# Editing a minibinder against an HTH deoR-type domain-containing protein

The target is an HTH deoR-type domain-containing protein from Chloroflexota.

Target sequence: MNYRQKLILEKLAARDYMTIEALAQEFGVSKMTIHRDLAALQQAGFVLKQYGKVTAMPKRNSSWADQCQMCGQKIKEQNAFTLVSAEGNLYRLCCPHCGLMAYRQHGDSWQTLATDFLHGHVITAFQAHYLIDLELTICCSPTVLAFDSRAEALKFQKGFGGRVVDFYQAVEFINQNPIRSQIHGGSQ

Starting binder sequence: NPSPEEVREAIREQKARIRKLRRLFREIIRELIRNGSASREEIREVRKGFRRAIEKFEEDLEELEQ

Backbone model:
């Protein structure tokens, strides 16, 4: 992490959010440079981007669950899905399948975080692109994959079929397609 | 138009994406084999899907290198 990135985190700790434009002006650098800084900070799990705004990631503590709080599978951070309550408590899920099911139970008042499947960085779930109805089973079925980039999601679609959809459409897909089987389960 | 430096950075980033993708796919295949949840035919089809996806990332790299 470079010095400018540390200063960005300090500014976000003192504020609810900042815009990329405000950061570029404050540091006297291009918006492209700020985008690179934020990409690095987001990949490291320090910041979140939502609707053109940047906020600090909720601070991780020792009580973060290692197992999916819906299905019990071990959480691989590459695929993790997290809901954050108003009190700052985390509800951790192993994948977007379980994550979207949990979202239904807690409603839209909680901050909801997905993980970019390719890069492993945290993204706001509402702004992610979801690949659904695909020919790949890696965690819970039906498989749902989240991406920060629509273009990268479309490349995965070329490999495995399915549809690239927004957050709400992914929720509807899960509502219509209950769990069929799990990669580790083997049950009928 | 991107600068030569921006193009070189984009090439490095795309190469990193492809390496990460290959590593991820190997891990997924290993897990499918280990837990016995997929037949040989199903694993073969998954490998084909990975190859097709990787090809699209490689096409982008080739365009950047031109």
């Amino acid at each position: 992490m470079n010095y400018r990135q540390k200063l960005i985190l300090e500014k976000l700790a003192a504020r609810d959010y900042m815009t990329i434009e405000a950061l570029a002006q404050e540091f006297g650098v291009s918006k492209m440079t700020i985008h690179r800084d934020l990409a690095a900070l987001q990949q490291a799990g320090f910041v979140l981007k939502q609707y053109g705004k940047v906020t600090a990631m909720p601070k991780r503590n020792s009580s973060w669950a290692d197992q999916c709080q819906m299905c019990g599978q071990k959480i691989k951070e590459q695929n993790a899905f997290t809901l954050v309550s108003a009190e700052g408590n985390l509800y951790r899920l192993c994948c977007p399948h379980c994550g979207l099911m949990a979202y239904r139970q807690h409603g839209d008042s909680w901050q909801t975080l997905a993980t970019d499947f390719l890069h492993g960085h945290v993204i706001t779930a509402f702004q992610a692109h979801y690949l659904i109805d695909l020919e790949l089973t890696i965690c819970c079925s039906p498989t749902v994959l989240a991406f920060d980039s629509r273009a990268e999601a479309l490349k995965f679609q070329k490999g495995f079929g399915g549809r690239v959809v927004d957050f709400y459409q992914a929720v509807e897909f899960i509502n219509q397609n209950p769990i069929r089987s799990q990669i580790h389960g083997g049950s009928q | 138009n991107p600068s030569p430096e921006e193009v070189r950075e984009a090439i490095r980033e795309q190469k990193a994406r492809i390496r990460k993708l290959r590593r991820l796919f190997r891990e997924i295949i290993r897990e499918l084999i280990r837990n016995g949840s997929a037949s040989r035919e199903e694993i073969r089809e998954v490998r084909k899907g990975f190859r097709r996806a990787i090809e699209k990332f490689e096409e982008d790299l080739e365009e950047l290198e031109q």

Every structure here is computed, and every binding outcome is inferred from those models rather than measured.

Round 1. Changing phenylalanine 50 to tyrosine, in the binder's second helix, gives a poorer predicted binder than the starting design. The edit adds a polar hydroxyl to an aromatic ring, but neither version is placed reliably on the target, so contacts cannot explain the loss. The starting design remains the incumbent, the best design so far.

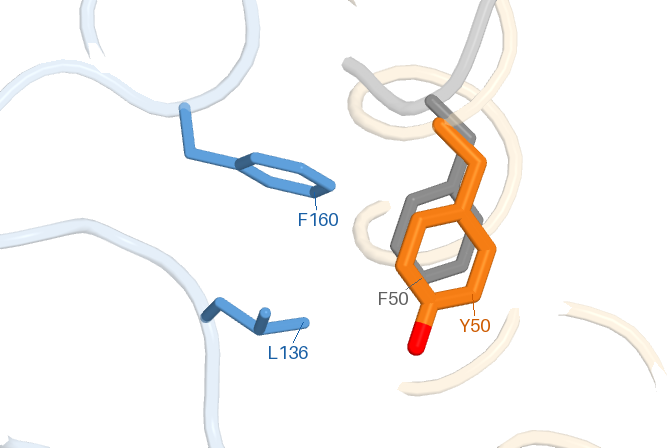
Phenylalanine 50 to tyrosine, with the old side chain in gray, the new one in orange, and target residues Leu136 and Phe160 in blue. Each close-up shows one of several predicted models, with close polar atoms joined by dashes; a bond that most other predictions lack is treated as absent in the text.

Round 2. Serine 37 to valine, in the loop between the binder's helices, is predicted to be damaging. There is no dependable pose before or after. Branched valine may suit the turn less well than serine does, and the edit is dropped.

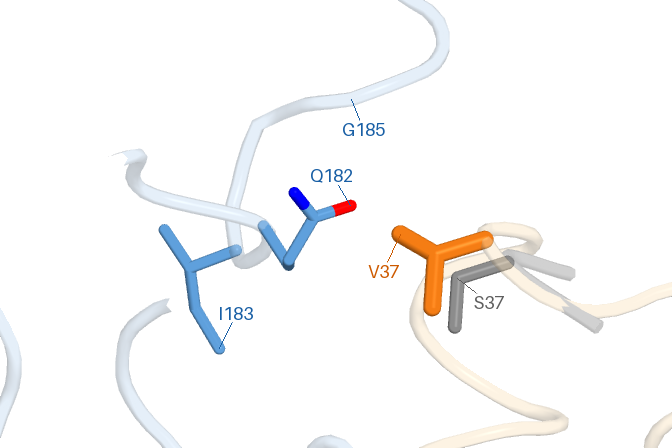
Serine 37 to valine, with target residues Gln182, Ile183 and Gly185.

Round 3. Valine 46 to leucine, in the binder's second helix, is expected to reduce affinity. The side chain grows while remaining hydrophobic, but docking stays uncertain and no particular clash can be blamed. The incumbent keeps valine.

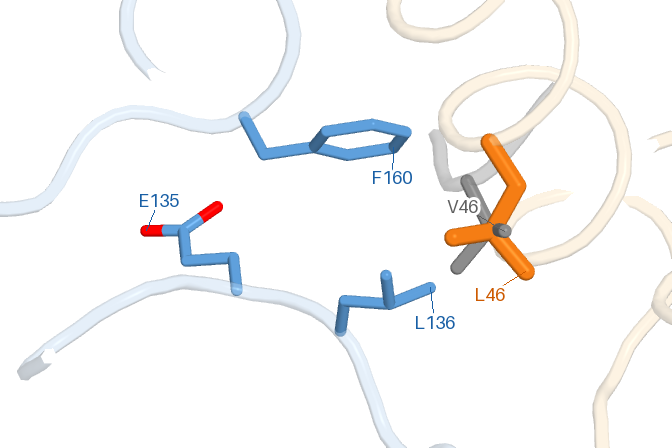
Valine 46 to leucine, with target residues Glu135, Leu136 and Phe160.

Round 4. With leucine 21 to phenylalanine, in the first helix, the design is a poorer predicted binder. The larger aromatic side chain does not settle the binder on a site, which leaves no trustworthy contacts to interpret. Leucine stays.

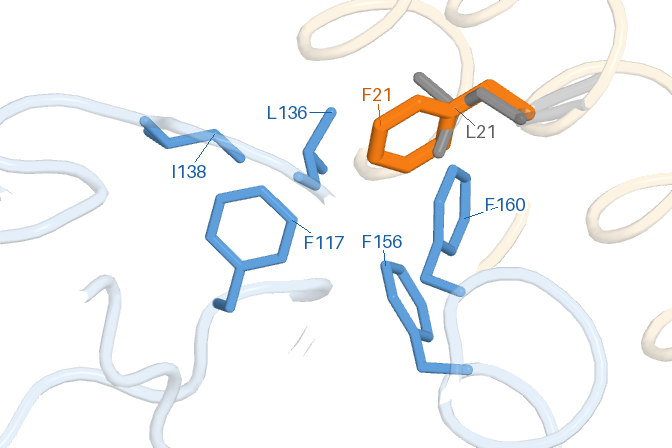
Leucine 21 to phenylalanine, with the old binder laid onto the new pose and target residues Phe117, Leu136, Ile138, Phe156 and Phe160.

Round 5. Asparagine 35 to methionine, at the end of the binder's first helix, is predicted to be damaging. A polar amide gives way to a flexible hydrophobic chain, but the pose remains unresolved, as does the cause. The edit is discarded.

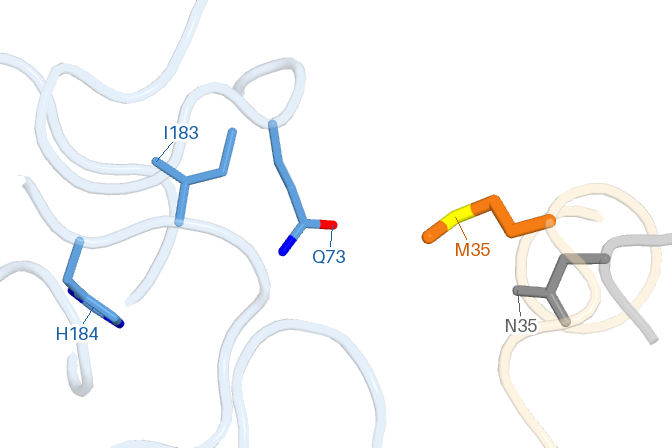
Asparagine 35 to methionine, with target residues Gln73, Ile183 and His184.

Round 6. Glutamate 45 to arginine, in the binder's second helix, is expected to enhance affinity greatly. A credible pose appears, yet Arg45 makes no consistent contact with the target, so its contacts do not explain the gain. The charge reversal may act indirectly, perhaps by stabilizing the helix beside the binder's own Glu41 and Glu42. This design becomes the incumbent.

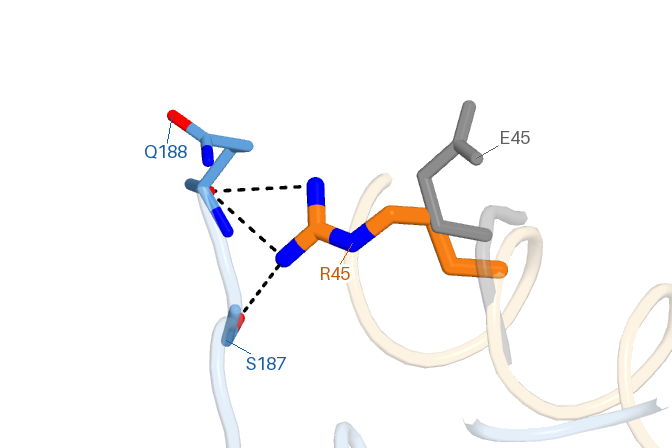
Glutamate 45 to arginine, with target residues Ser187 and Gln188.

Round 7. On changing alanine 53 to valine, in the binder's second helix, the modelled interface improves greatly. Alanine rests only against target Phe156, whereas valine also reaches Lys155 and Phe160, and binder Arg52 now meets target Gly159. The added methyl groups probably fill space along this largely hydrophobic face of the target helix. Val53 joins Arg45 in the incumbent.

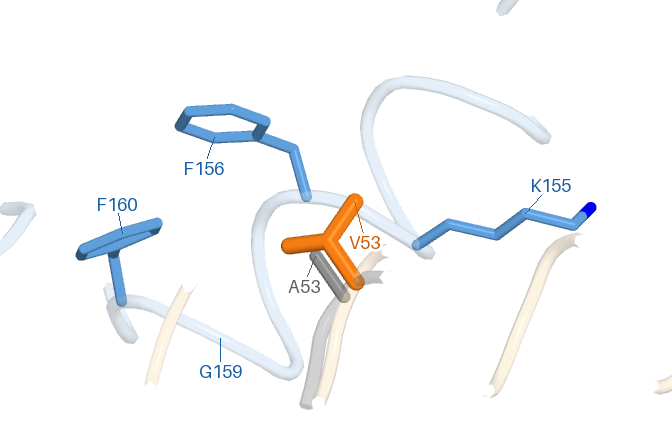
Alanine 53 to valine, with target residues Lys155, Phe156, Gly159 and Phe160.

Round 8. Isoleucine 28 to phenylalanine in the first helix, together with aspartate 60 to tyrosine in the second, gives a far poorer predicted binder. In the incumbent, Ile28 lies against target Phe117 and Asp60 forms a salt bridge with target Lys155. The variant has no reliable pose and is dropped. Crowding by the new rings or loss of the charge pair could be responsible, but the edits cannot be judged separately.

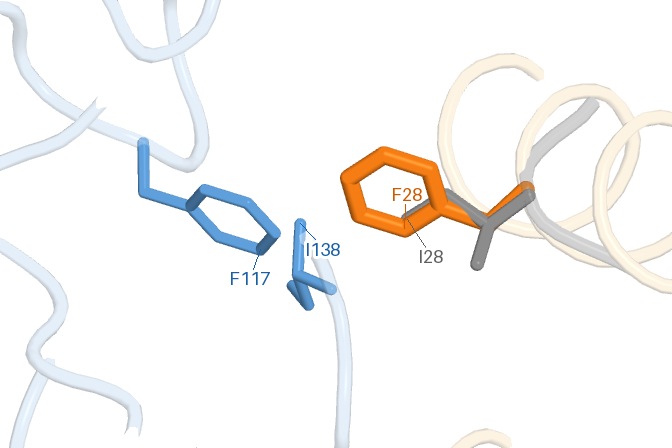
Isoleucine 28 to phenylalanine, with target residues Phe117 and Ile138.

Round 9. Pairing leucine 21 to lysine with aspartate 60 to asparagine is predicted to be severely damaging. The binder no longer docks convincingly. Lysine brings a charge to where Leu21 meets hydrophobic target Leu118, while asparagine removes the charge that pairs with target Lys155. Either could matter, and neither is kept.

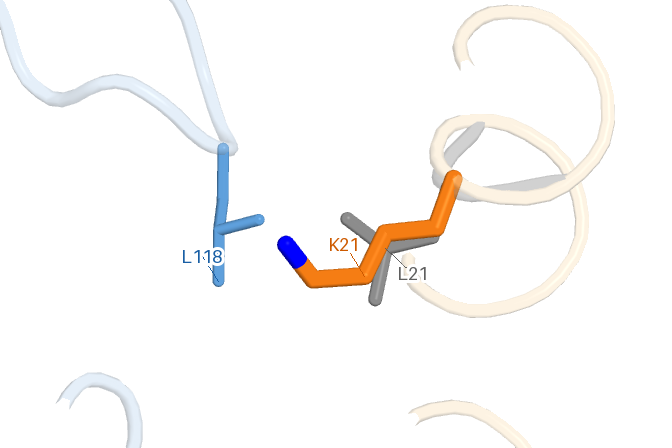
Leucine 21 to lysine, with the variant laid onto the earlier design's pose and target residue Leu118.

Round 10. Leucine 21 to glutamine, made alone, is expected to reduce affinity sharply. The defined pose, with its packing against target Leu118, is lost even though binder Asp60 is intact. Glutamine is polar but uncharged, which suggests that giving up leucine's hydrophobic fit is enough to do the harm. The incumbent stands.

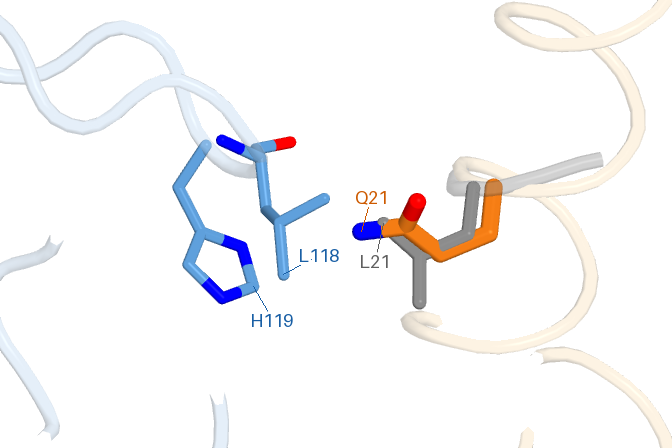
Leucine 21 to glutamine, with the variant laid onto the earlier design's pose and target residues Leu118 and His119.

Round 11. Glutamate 27 to arginine in the binder's first helix, combined with valine 46 to threonine in the second, is predicted to be advantageous. Glu27 has no lasting target partner, while Arg27 just grazes target Gln78. Threonine, shaped like valine but more polar, keeps the contact with target Phe160 and gives up Leu136. These small shifts do not clearly explain the gain, and neither edit can take sole credit. Both enter the incumbent.

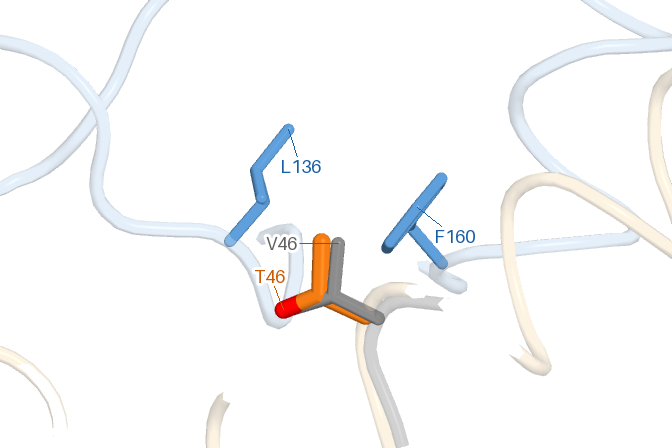
Valine 46 to threonine, with target residues Leu136 and Phe160.

Round 12. Leucine 32 to histidine, in the binder's first helix, leaves predicted affinity essentially unchanged. Leucine only brushes target Thr137, whereas histidine hydrogen-bonds to its backbone, and binder Ile28 gains contact with target Ile138. The new bond may merely repay the cost of taking polar groups out of water. The edit is not adopted.

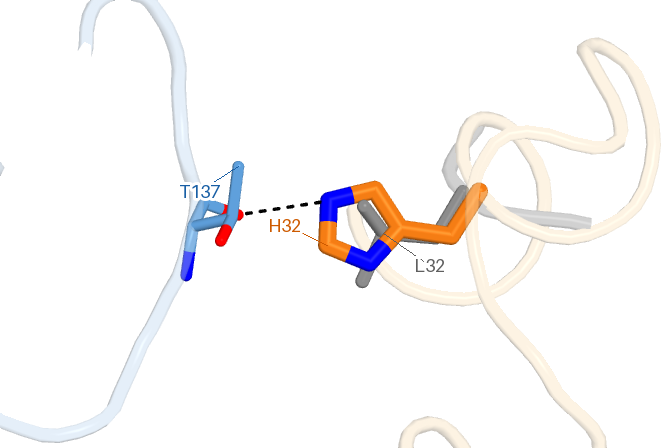
Leucine 32 to histidine, with target residue Thr137.

Round 13. Lysine 56 to glutamate, in the binder's second helix, is predicted to be tolerated, without benefit. Either side chain lies against target Lys155 and Lys158. A negative charge might seem ideal there, but no salt bridge appears, and binder Val53 loses contact with target Lys155. The incumbent retains lysine.

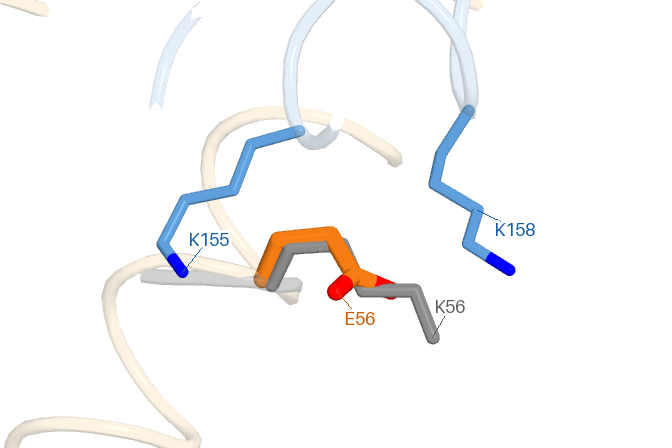
Lysine 56 to glutamate, with target residues Lys155 and Lys158.

Round 14. With valine 53 to methionine and lysine 56 to proline, the modelled interface deteriorates badly. Binder Met53 keeps target Phe156 and Phe160 but loses Lys155, while Pro56 keeps target Lys155 but loses Lys158. The first helix is affected too: Leu24 trades target Gln78 and Leu118 for Phe117, Phe25 leaves target Leu118, and Ile28 gains target Ile138. Proline, lacking a backbone amide hydrogen, may distort the second helix, though the longer methionine could also contribute. Both are dropped.

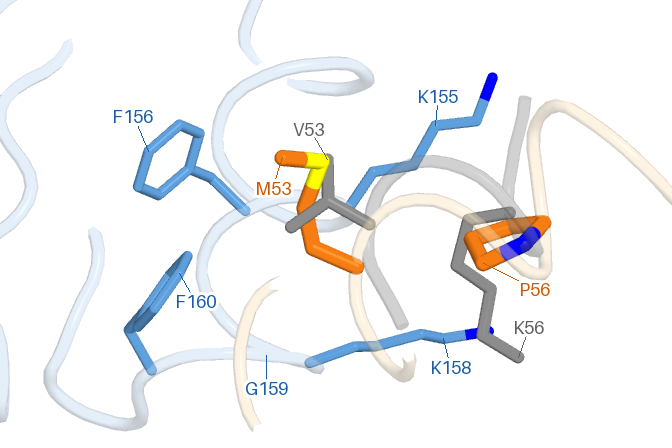
Valine 53 to methionine and lysine 56 to proline, with target residues Lys155, Phe156, Lys158, Gly159 and Phe160.

Round 15. Phenylalanine 25 to tyrosine in the first helix, with threonine 46 to histidine in the second, yields a comparable predicted binder. Phe25 nestles against target Leu118 and Phe156, while Tyr25 has no persistent partner. His46 gives up target Phe160 for packing against Leu136 and a hydrogen bond to the Thr137 backbone. Elsewhere, binder Lys20 gains a hydrogen bond to target His119, Leu21 reaches target Phe156, Leu24 reaches target Phe117, and Phe50 loses target Phe156. Gains and losses appear to cancel, and the incumbent stays.

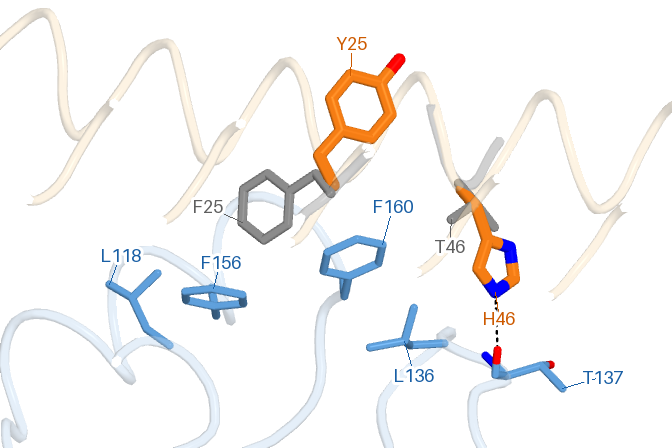
Threonine 46 to histidine and phenylalanine 25 to tyrosine, with target residues Leu118, Leu136, Thr137, Phe156 and Phe160.

Round 16. Threonine 46 to leucine plus valine 53 to methionine is expected to reduce affinity greatly. Both binder positions contact target Phe160 in the incumbent, with Val53 also covering Lys155 and Phe156, and the variant cannot be placed reliably. Longer side chains may crowd this patch. Leu46 also fares poorly in round 3 and Met53 is part of the loss in round 14, but their shares here are unknown. Neither is kept.

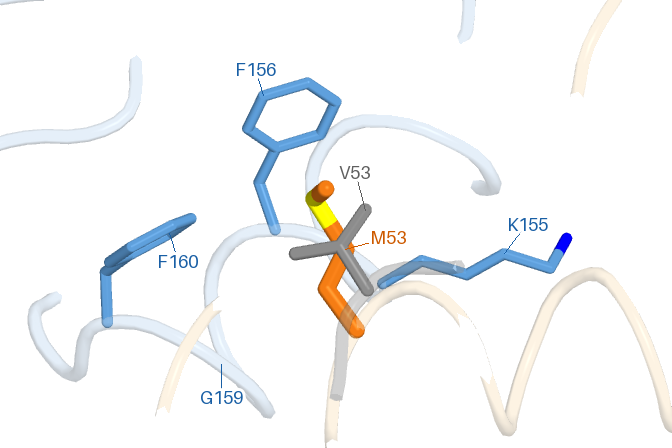
Valine 53 to methionine, with target residues Lys155, Phe156, Gly159 and Phe160.

Round 17. Leucine 21 to glutamate makes a far poorer predicted binder. The design adopts a different pose, in which Glu21 only skims target Ala65 in place of leucine's packing against Leu118. A carboxylate is probably too costly to bury at the original site, and the edit is rejected.

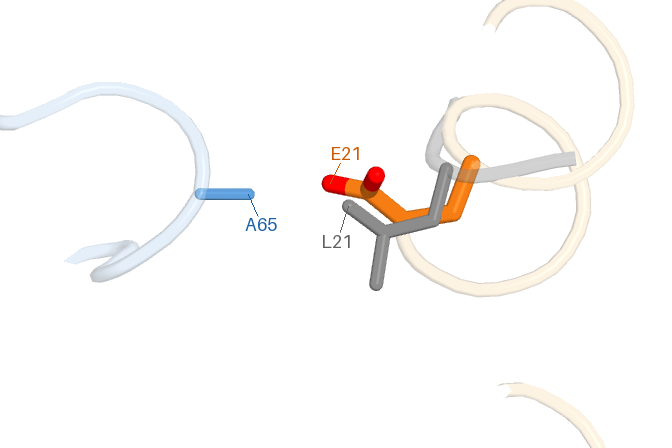
Leucine 21 to glutamate, with the old binder laid onto the new pose and target residue Ala65.

The best design overall is the incumbent from round 11, a far better predicted binder than the start, with a confidently modelled interface. It carries glutamate 27 to arginine, glutamate 45 to arginine, valine 46 to threonine and alanine 53 to valine.

Final binder sequence: NPSPEEVREAIREQKARIRKLRRLFRRIIRELIRNGSASREEIRRTRKGFRRVIEKFEEDLEELEQ

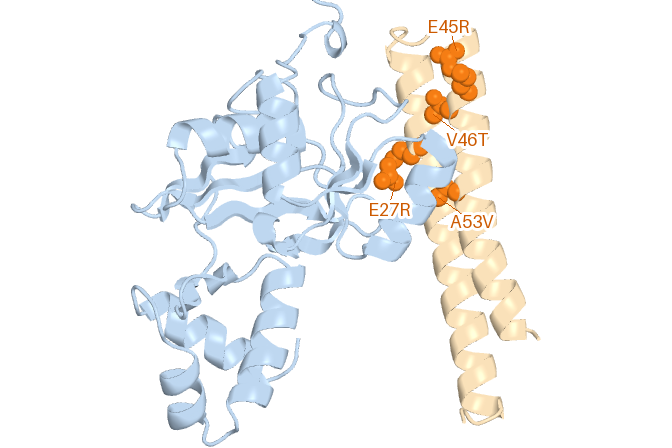
The whole final complex, with the target in pale blue, the binder in pale orange and the side chains that differ from the start as orange spheres.

The predictions favor a binder whose helices cover target Phe117, Leu118, Phe156 and Phe160 with closely fitting hydrophobic side chains. On the first helix, Leu21, Leu24 and Phe25 gather around target Leu118, and Ile28 meets target Phe117. On the second, Phe50 and Val53 cover target Phe156 and Phe160, Thr46 adjoins Phe160, and Phe57 spans target Leu118, Glu152 and Lys155. The clearest preferences within this patch are leucine at binder position 21 and compact valine at 53.

Around it, the favored model has salt bridges from binder Glu31 to target Lys76 and from binder Asp60 to target Lys155. Long, charged binder side chains add packing: Arg17 against target His119, Arg52 against Gly159, and Lys56 against Lys155 and Lys158. The predictions also strongly favor arginine over glutamate at binder position 45, despite its lack of a steady partner, and favor Arg27 and Thr46 as a pair.

They argue against polar, charged or bulky aromatic replacements for binder Leu21. With less certainty, because these edits come in pairs, they also disfavor enlarging Ile28, removing the charge of Asp60, and placing methionine at 53 or proline at 56. Variants that add hydrogen bonds to the target's Thr137 backbone bring no predicted gain, so the hydrophobic fit appears to be the first thing to preserve.